Researcher: The target is a NUDIX hydrolase from Cyanobacteriota: MAKITTLSIPQSAVIPYRIQDGKLEILLITSSGGKRWIIPKGMIEIFMKPHDSAAKEAWEEAGVVGEVSETPIGTYSYKKSGCTFLVEVFALRVDTVFHHWPEAKIRKREWLSYKQAIKRIEESDLKQILLEFPLHIMSV
The starting design is a 73-residue minibinder: MSDHVLAIVDRLIAQGSFLIRWARDGSGGSREEIEEDFRALFRYAEKVYDRLKGDPRFRRLYRLLKRIVKRLD

Predicted structure:
Amino acid sequence: MAKITTLSIPQSAVIPYRIQDGKLEILLITSSGGKRWIIPKGMIEIFMKPHDSAAKEAWEEAGVVGEVSETPIGTYSYKKSGCTFLVEVFALRVDTVFHHWPEAKIRKREWLSYKQAIKRIEESDLKQILLEFPLHIMSV
Amino acid sequence: MSDHVLAIVDRLIAQGSFLIRWARDGSGGSREEIEEDFRALFRYAEKVYDRLKGDPRFRRLYRLLKRIVKRLD
Repeated sequence: MAKITTLSIPQSAVIPYRIQDGKLEILLITSSGGKRWIIPKGMIEIFMKPHDSAAKEAWEEAGVVGEVSETPIGTYSYKKSGCTFLVEVFALRVDTVFHHWPEAKIRKREWLSYKQAIKRIEESDLKQILLEFPLHIMSV
Repeated sequence: MSDHVLAIVDRLIAQGSFLIRWARDGSGGSREEIEEDFRALFRYAEKVYDRLKGDPRFRRLYRLLKRIVKRLD
């Protein structure tokens, strides 16, 4: 049987992080509708590797740049408007935070402690990736 | 490796272009914050210079950012 019965739209995302005074902090942004706190994510650009596409979304949506992992640290899926999206998640160690970025007018962003970030995220599979996150950034 | 380098250069060019357009056409932004963003972009470009200096688009961006930051005092 062909795999045409499952429509899954690939996306890539980053968990933007920094170590501040020995403490792990995570940057979250609001969704475009402003109701939920999420990580930067989007459709994978044609001819671009997923981790590079995710780093581009971090600039556009969250106004941050840094070093993105080449290997995904996890995946999760969600449904919207009748479609299933499959999201590859990468780690982004933030180097620079800008005051002005393309989506600043429609997105809020917030640095949170690791524990607060886990609590703020509503999507359970993404929470699970966050719970394992310290192990992934230690092995890098 | 060259694909990753190209992606970084594309991103830096987009960031520089955005800031330049914002500085010329933007409304309501703090002048100080715009200047801080140019300095931050230049510092990041300095940090990655050895990795990206082989790309002529990056070298042009780098020189432009250097001139901009120099004029900010």
How does it sit?

Modeller: The structures and outcomes here all come from computation, so they are plausible but unverified. The binder's first helix lies across target A55, K56, W59 and the loop from H100 to P102. Its second helix runs along target F98 to H100, then reaches V65, D95 and E67.

Researcher: Take A to Y at position 14, F to S at 18 and W to Y at 22. Binder A14 has no steady contact, F18 rests on target W59 and H100 to P102, and W22 hydrogen-bonds to H100. Do these substitutions compromise binding?

Modeller: Yes, predicted binding is weaker. Y14 reaches target W59 and E60 and Y22 still touches H100, but S18 loses contact. Removing the ring from that aromatic patch is the likely cost.

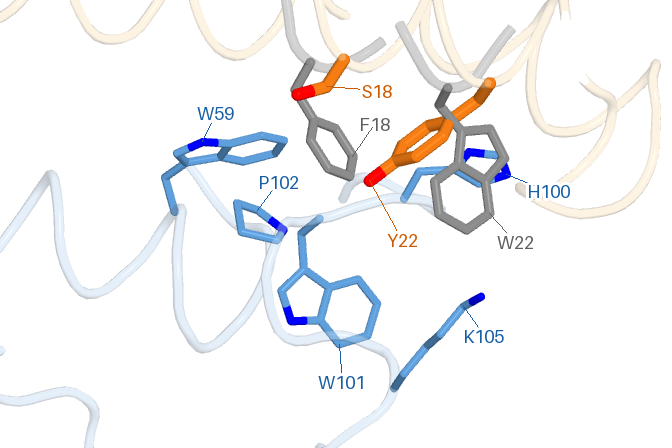
F to S at 18 and W to Y at 22 near target W59 and H100 to P102, with old side chains gray, new ones orange and target residues blue. The close-ups each come from a single predicted structure, whose polar contacts are dashed; the text follows the consensus of the predictions, so the two can differ.

Researcher: Try H to F at position 4 and Q to I at 15. Binder H4 hydrogen-bonds to target D52, and Q15 lies against W59. Will this mutant bind worse?

Modeller: No, it is predicted to bind far better and becomes the incumbent, the design we build on. F4 has no steady contact, while I15 nestles against target W59, V65 and F98. Binder L19 gains F98, and Y44 gains G66 and E67. Isoleucine probably suits that hydrophobic patch, though neither substitution is tested alone.

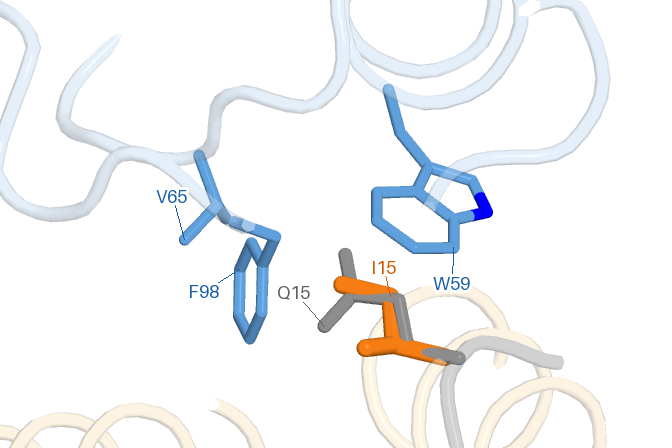
Q to I at 15, with target W59, V65 and F98.

Researcher: Now R to L at position 11 and I to R at 15. Binder R11 has a salt bridge to target D52 and touches A55, and I15 sits on that patch. Is binding impaired?

Modeller: Yes, severely in the prediction, which finds no reliable pose. A charge among hydrophobic side chains is a plausible cause.

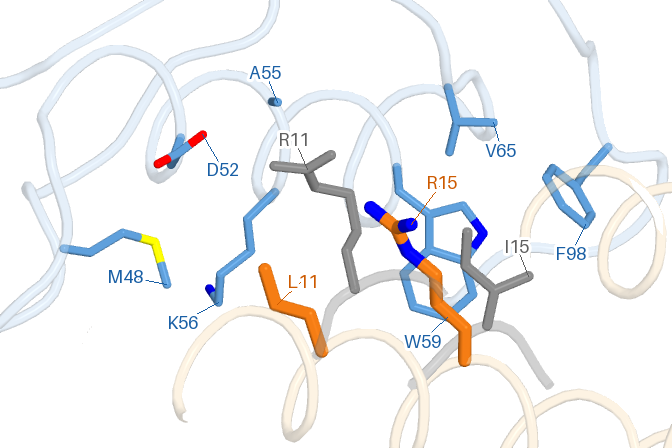
R to L at 11 and I to R at 15, with target D52, W59, V65 and F98.

Researcher: Pair R to L at position 11, the D52 partner, with S to Y at 27, which has no steady contact. How does that rank?

Modeller: About level in predicted binding, so the incumbent stays. L11 leans on target K56 and W59, and Y27 stays clear. The salt bridge seems replaceable, which points to R15 as the previous mutant's problem.

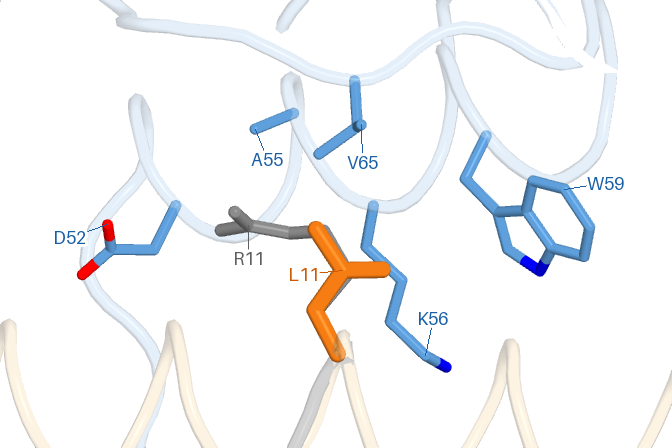
R to L at 11, with target D52, K56 and W59.

Researcher: Would W to Y at position 22 and I to S at 34 mature affinity? Both old residues touch target H100.

Modeller: No, predicted affinity stays about flat. Y22 hydrogen-bonds to H100, S34 only grazes it, and binder E33 picks it up. Neither original side chain looks essential.

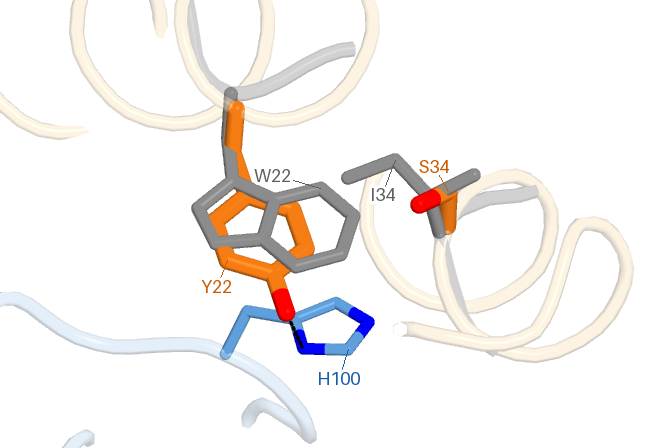
W to Y at 22 and I to S at 34, with target H100.

Researcher: Consider I to E at position 15, on the hydrophobic patch, and D to N at 37. Binder D37 touches target F98 and hydrogen-bonds to the backbone of H99 and H100. Is this mutant worse?

Modeller: Yes, it is predicted to be far worse, with no dependable pose. Glutamate would bury a charge, and asparagine accepts backbone hydrogen bonds less well than aspartate. Either could be responsible.

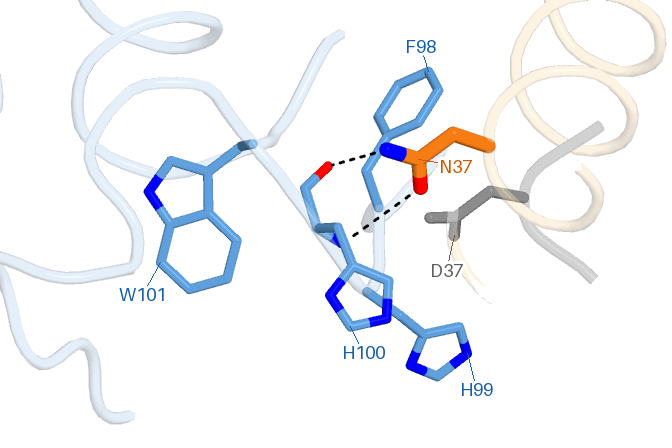
D to N at 37, with target F98 to W101.

Researcher: Next come A to P at position 7, W to Y at 22 and L to A at 64. Binder A7 touches target D52, W22 touches H100, and L64 has no steady contact. Do they compromise binding?

Modeller: No, the prediction roughly matches the incumbent. P7 and Y22 keep the same partners and A64 stays off the target, so the interface hardly changes.

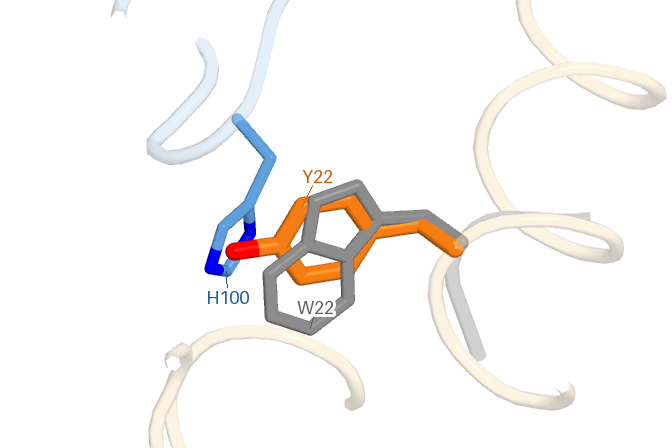
W to Y at 22, with target H100.

Researcher: Take L to Y at position 19, S to N at 27 and R to D at 51. Binder L19 touches target F98, S27 is free, and R51 forms a salt bridge with E67. Will binding be worse?

Modeller: Yes, worse by the prediction. Y19 adds target W59 and H100 and N27 remains free, but D51 loses the bridge and binder I15 loses V65. An acid near E67 may be repelled, or the tyrosine may crowd I15.

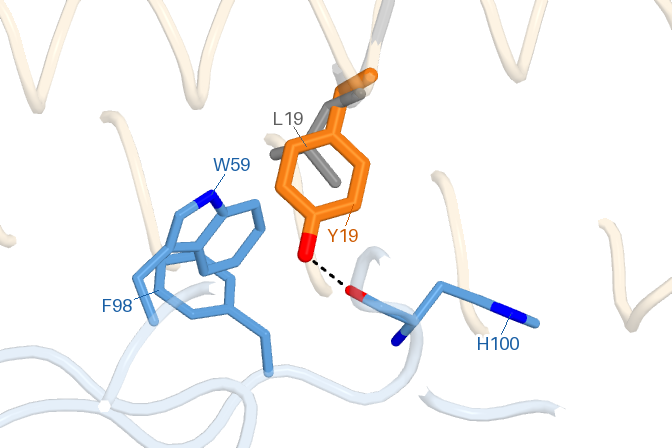
L to Y at 19, with target W59, F98 and H100.

Researcher: What about I to N at position 15 and Y to R at 44? Binder I15 covers the hydrophobic patch, while Y44 lies on target V65, G66 and D95 and hydrogen-bonds to G66 and E67. Is binding impaired?

Modeller: Yes, predicted binding drops sharply. N15 keeps only target W59. R44 touches V65 and pairs with D95, while binder K47 and R51 lose their salt bridges. Poorer hydrophobic cover and crowded positive charges may both contribute.

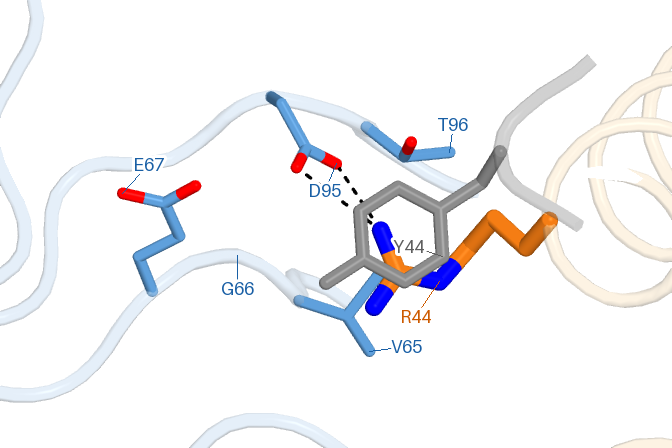
Y to R at 44, with target V65 to E67, D95 and T96.

Researcher: How would you rank E to K at position 33, D to H at 37 and L to F at 41? Binder E33 touches target H99, D37 holds that loop's backbone, and L41 touches F98.

Modeller: Far below the incumbent in predicted binding, with no trustworthy pose. I suspect the loss of aspartate's backbone hydrogen bonds, though the other substitutions may contribute.

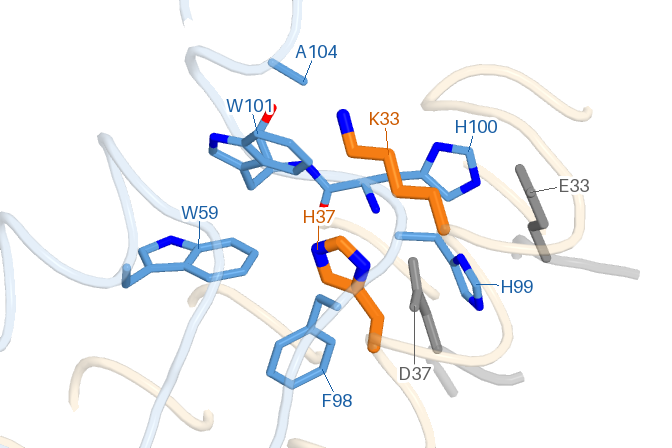
D to H at 37 and E to K at 33, overlaid on the incumbent's pose, with target F98 to W101.

Researcher: Would F to L at position 18 with D to H at 37 mature affinity? Binder F18 covers target W59 and H100 to P102, and D37 bonds to the same loop.

Modeller: No, predicted affinity erodes badly and no pose is convincing. That happens in each mutant so far lacking D37, suggesting that its small carboxylate anchors the loop, although it never changes alone.

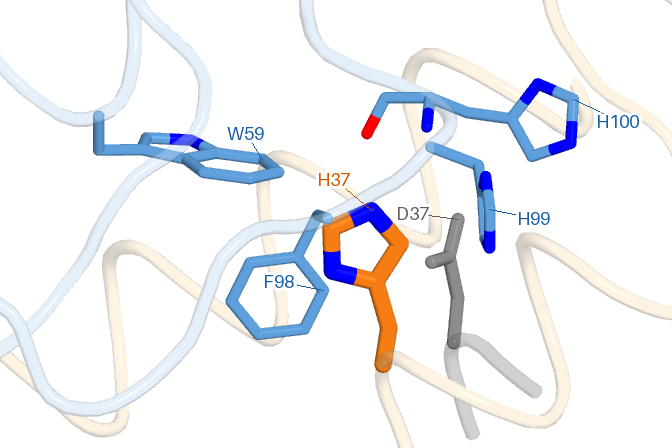
D to H at 37, overlaid on the incumbent's pose, with target F98 to H100.

Researcher: Try R to H at position 11, I to Y at 34 and Y to Q at 44. The old residues meet target D52 and A55, H100, and V65 to E67 plus D95, respectively. Is this worse?

Modeller: Yes, much worse in the prediction. H11 moves to target W59, Y34 stays on H100, and Q44 hydrogen-bonds to D95 and T96. Binder I15 loses V65 and R51 loses its bridge. As with R44, removing the tyrosine ring may unsettle its neighbours.

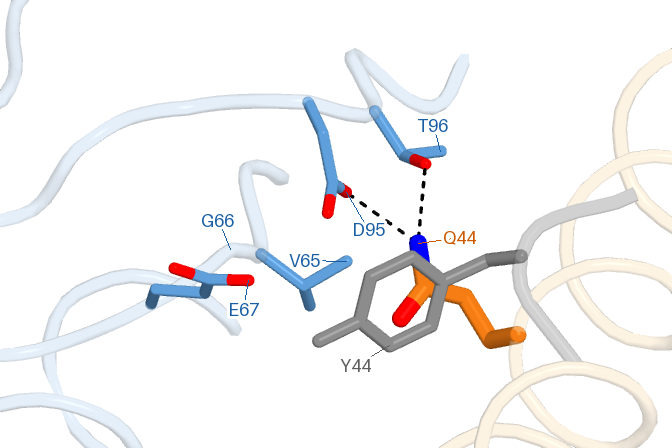
Y to Q at 44, with target V65 to E67, D95 and T96.

Researcher: Do R to H at position 11 and E to A at 36 compromise binding? Binder R11 pairs with target D52, and E36 hydrogen-bonds to H99.

Modeller: Yes, predicted binding falls. H11 again rests on target W59, and A36 hardly reaches H99. Since leucine is tolerated at 11, the lost salt bridge alone is a poor explanation. Histidine may pack less well, or the E36 bond may matter.

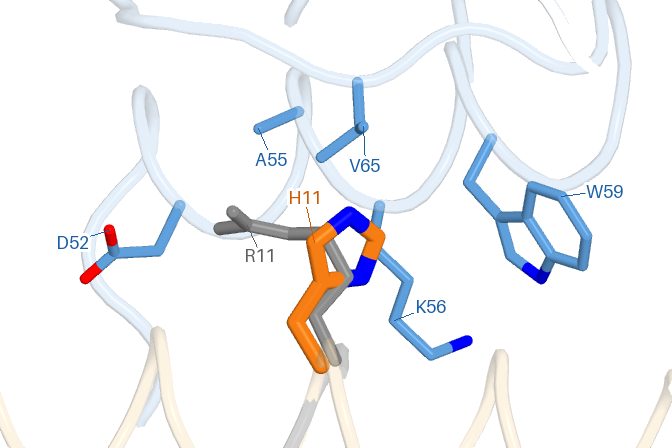
R to H at 11, with target D52, A55 and W59.

Researcher: Now D to P at position 3, I to S at 8 and W to N at 22. Binder D3 grazes target K49 and D52, I8 has no steady contact, and W22 touches H100. Will this bind worse?

Modeller: No, it is predicted to bind better and becomes the incumbent. S8 stays free and N22 keeps H100, but the binder's N-terminus relocates. P3 makes a backbone hydrogen bond with target E70, S2 bonds to E70 and T71, M1 touches S139, and F4 now lies on the target's strands. Proline may stiffen this segment and serine may release it from the binder's body, but their effects can't be separated.

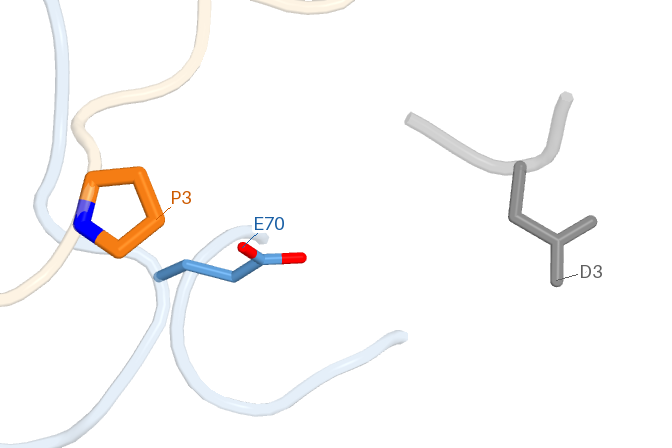
D to P at 3, with the old binder overlaid on the new pose beside target E70.

Researcher: Take F to H at position 4, F to L at 18 and A to Q at 40. Binder F4 contacts target Y17, E67 to S69, A91 and R93. F18 covers W59 and H100 to P102, and A40 grazes T96 and F98. Is binding impaired?

Modeller: Yes, in the prediction, and the pose shifts. H4 returns to target D52, and binder M1 and S2 lose their holds. L18 misses P102, and Q40 touches T96. Both phenylalanines probably help seat the binder.

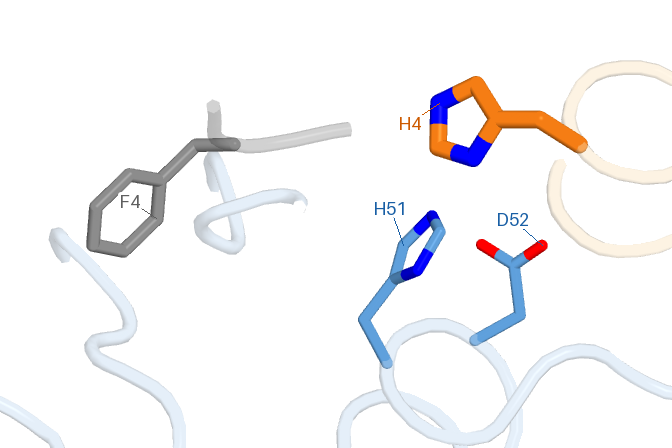
F to H at 4, with the old binder overlaid on the new pose beside target H51 and D52.

Researcher: Where do F to Y at position 4 and E to R at 33 rank? Binder F4 sits on the strands, and E33 touches target H99.

Modeller: About level in predicted binding. Y4 keeps the site and hydrogen-bonds to target Y17, while R33 still touches H99. Either six-membered ring seems to fit, and the charge at 33 appears unimportant.

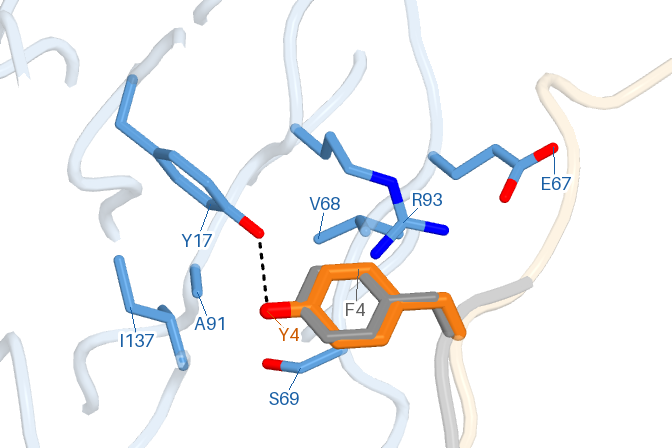
F to Y at 4, with target Y17, E67 to S69, A91 and R93.

Researcher: Would F to R at position 18 and I to L at 34 mature affinity? Binder F18 lies on the W59 patch, and I34 now only brushes target H100.

Modeller: No, predicted affinity erodes steeply. L34 is just as marginal. R18 still reaches target W59, W101 and P102, but the pose shifts and binder M1 and S2 let go. Arginine is probably a poor substitute for a flat nonpolar ring here.

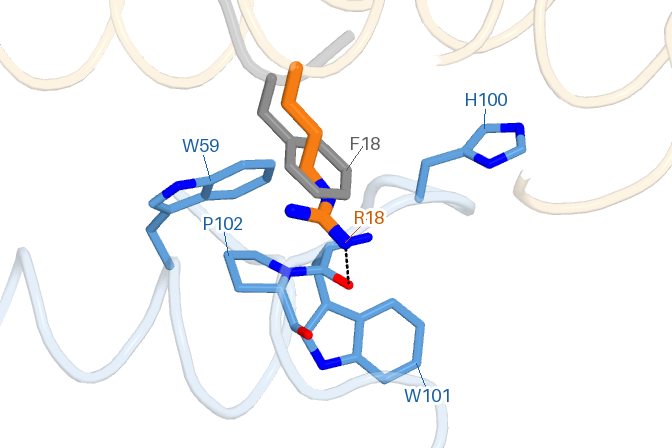
F to R at 18, with target W59 and H100 to P102.

Researcher: Consider M to N at position 1 and N to K at 22. Binder M1 touches target H136 and S139, and N22 touches H100. Is this mutant worse?

Modeller: No, it is predicted to be about equivalent. N1 only skims target V140, and K22 keeps H100. Both positions look permissive.

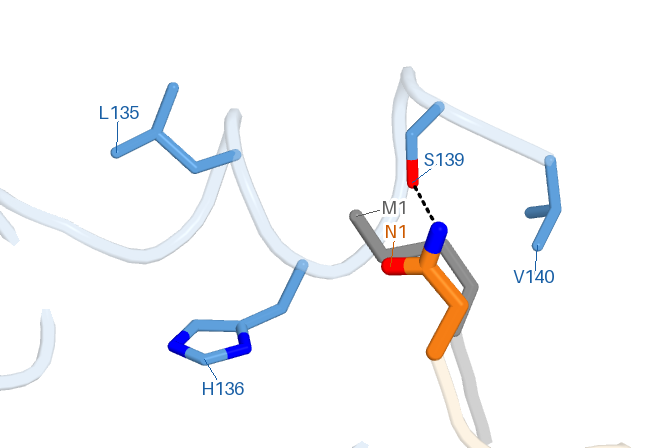
M to N at 1, with target H136, S139 and V140.

Researcher: Do M to L at position 1 and A to L at 40 compromise binding? Binder M1 touches target H136 and S139, and A40 is just within reach of T96 and F98.

Modeller: No, predicted binding roughly matches the incumbent. L1 loses contact while L40 settles on T96 and F98. Either both effects are small or they cancel.

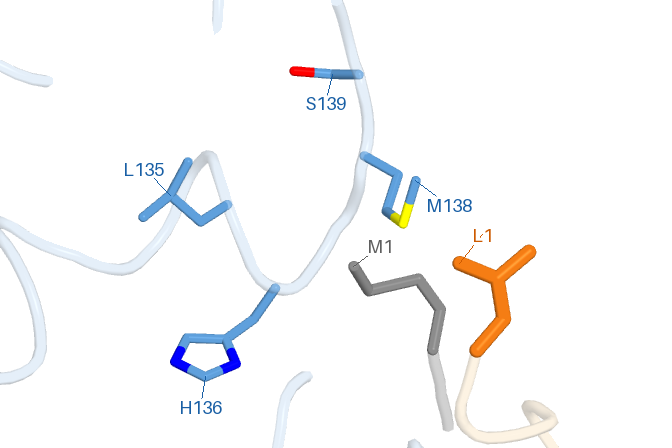
M to L at 1, with target H136 and S139.

Researcher: Which design is best overall?

Modeller: The incumbent, which has a confident modelled interface and is predicted to bind far better than the start. It carries D to P at position 3, H to F at 4, I to S at 8, Q to I at 15 and W to N at 22.
Its sequence is: MSPFVLASVDRLIAIGSFLIRNARDGSGGSREEIEEDFRALFRYAEKVYDRLKGDPRFRRLYRLLKRIVKRLD

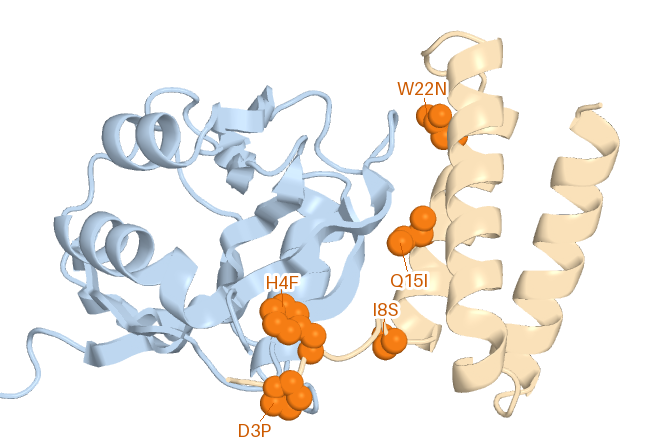
The final complex, with the target pale blue, the binder pale orange and side chains that differ from the start as orange spheres.

Researcher: What does this target want from a binder?

Modeller: The predictions favor isoleucine at binder position 15 against target W59, V65 and F98, phenylalanine at 18 against W59 and H100 to P102, and aspartate at 37 for the backbone of H99 and H100. They favor keeping binder Y44 and K47 by target D95, and R51 opposite E67. They also favor an N-terminus that pairs its backbone with target V68 and E70, with phenylalanine or tyrosine at 4.

Binder positions 1, 22, 33 and 34 tolerate variety, and 11 accepts arginine or leucine. The predictions argue against polar or charged residues at 15, histidine at 11, an acid at 51, and replacing F18, D37 or Y44, though each of these readings rests on mutants with several substitutions.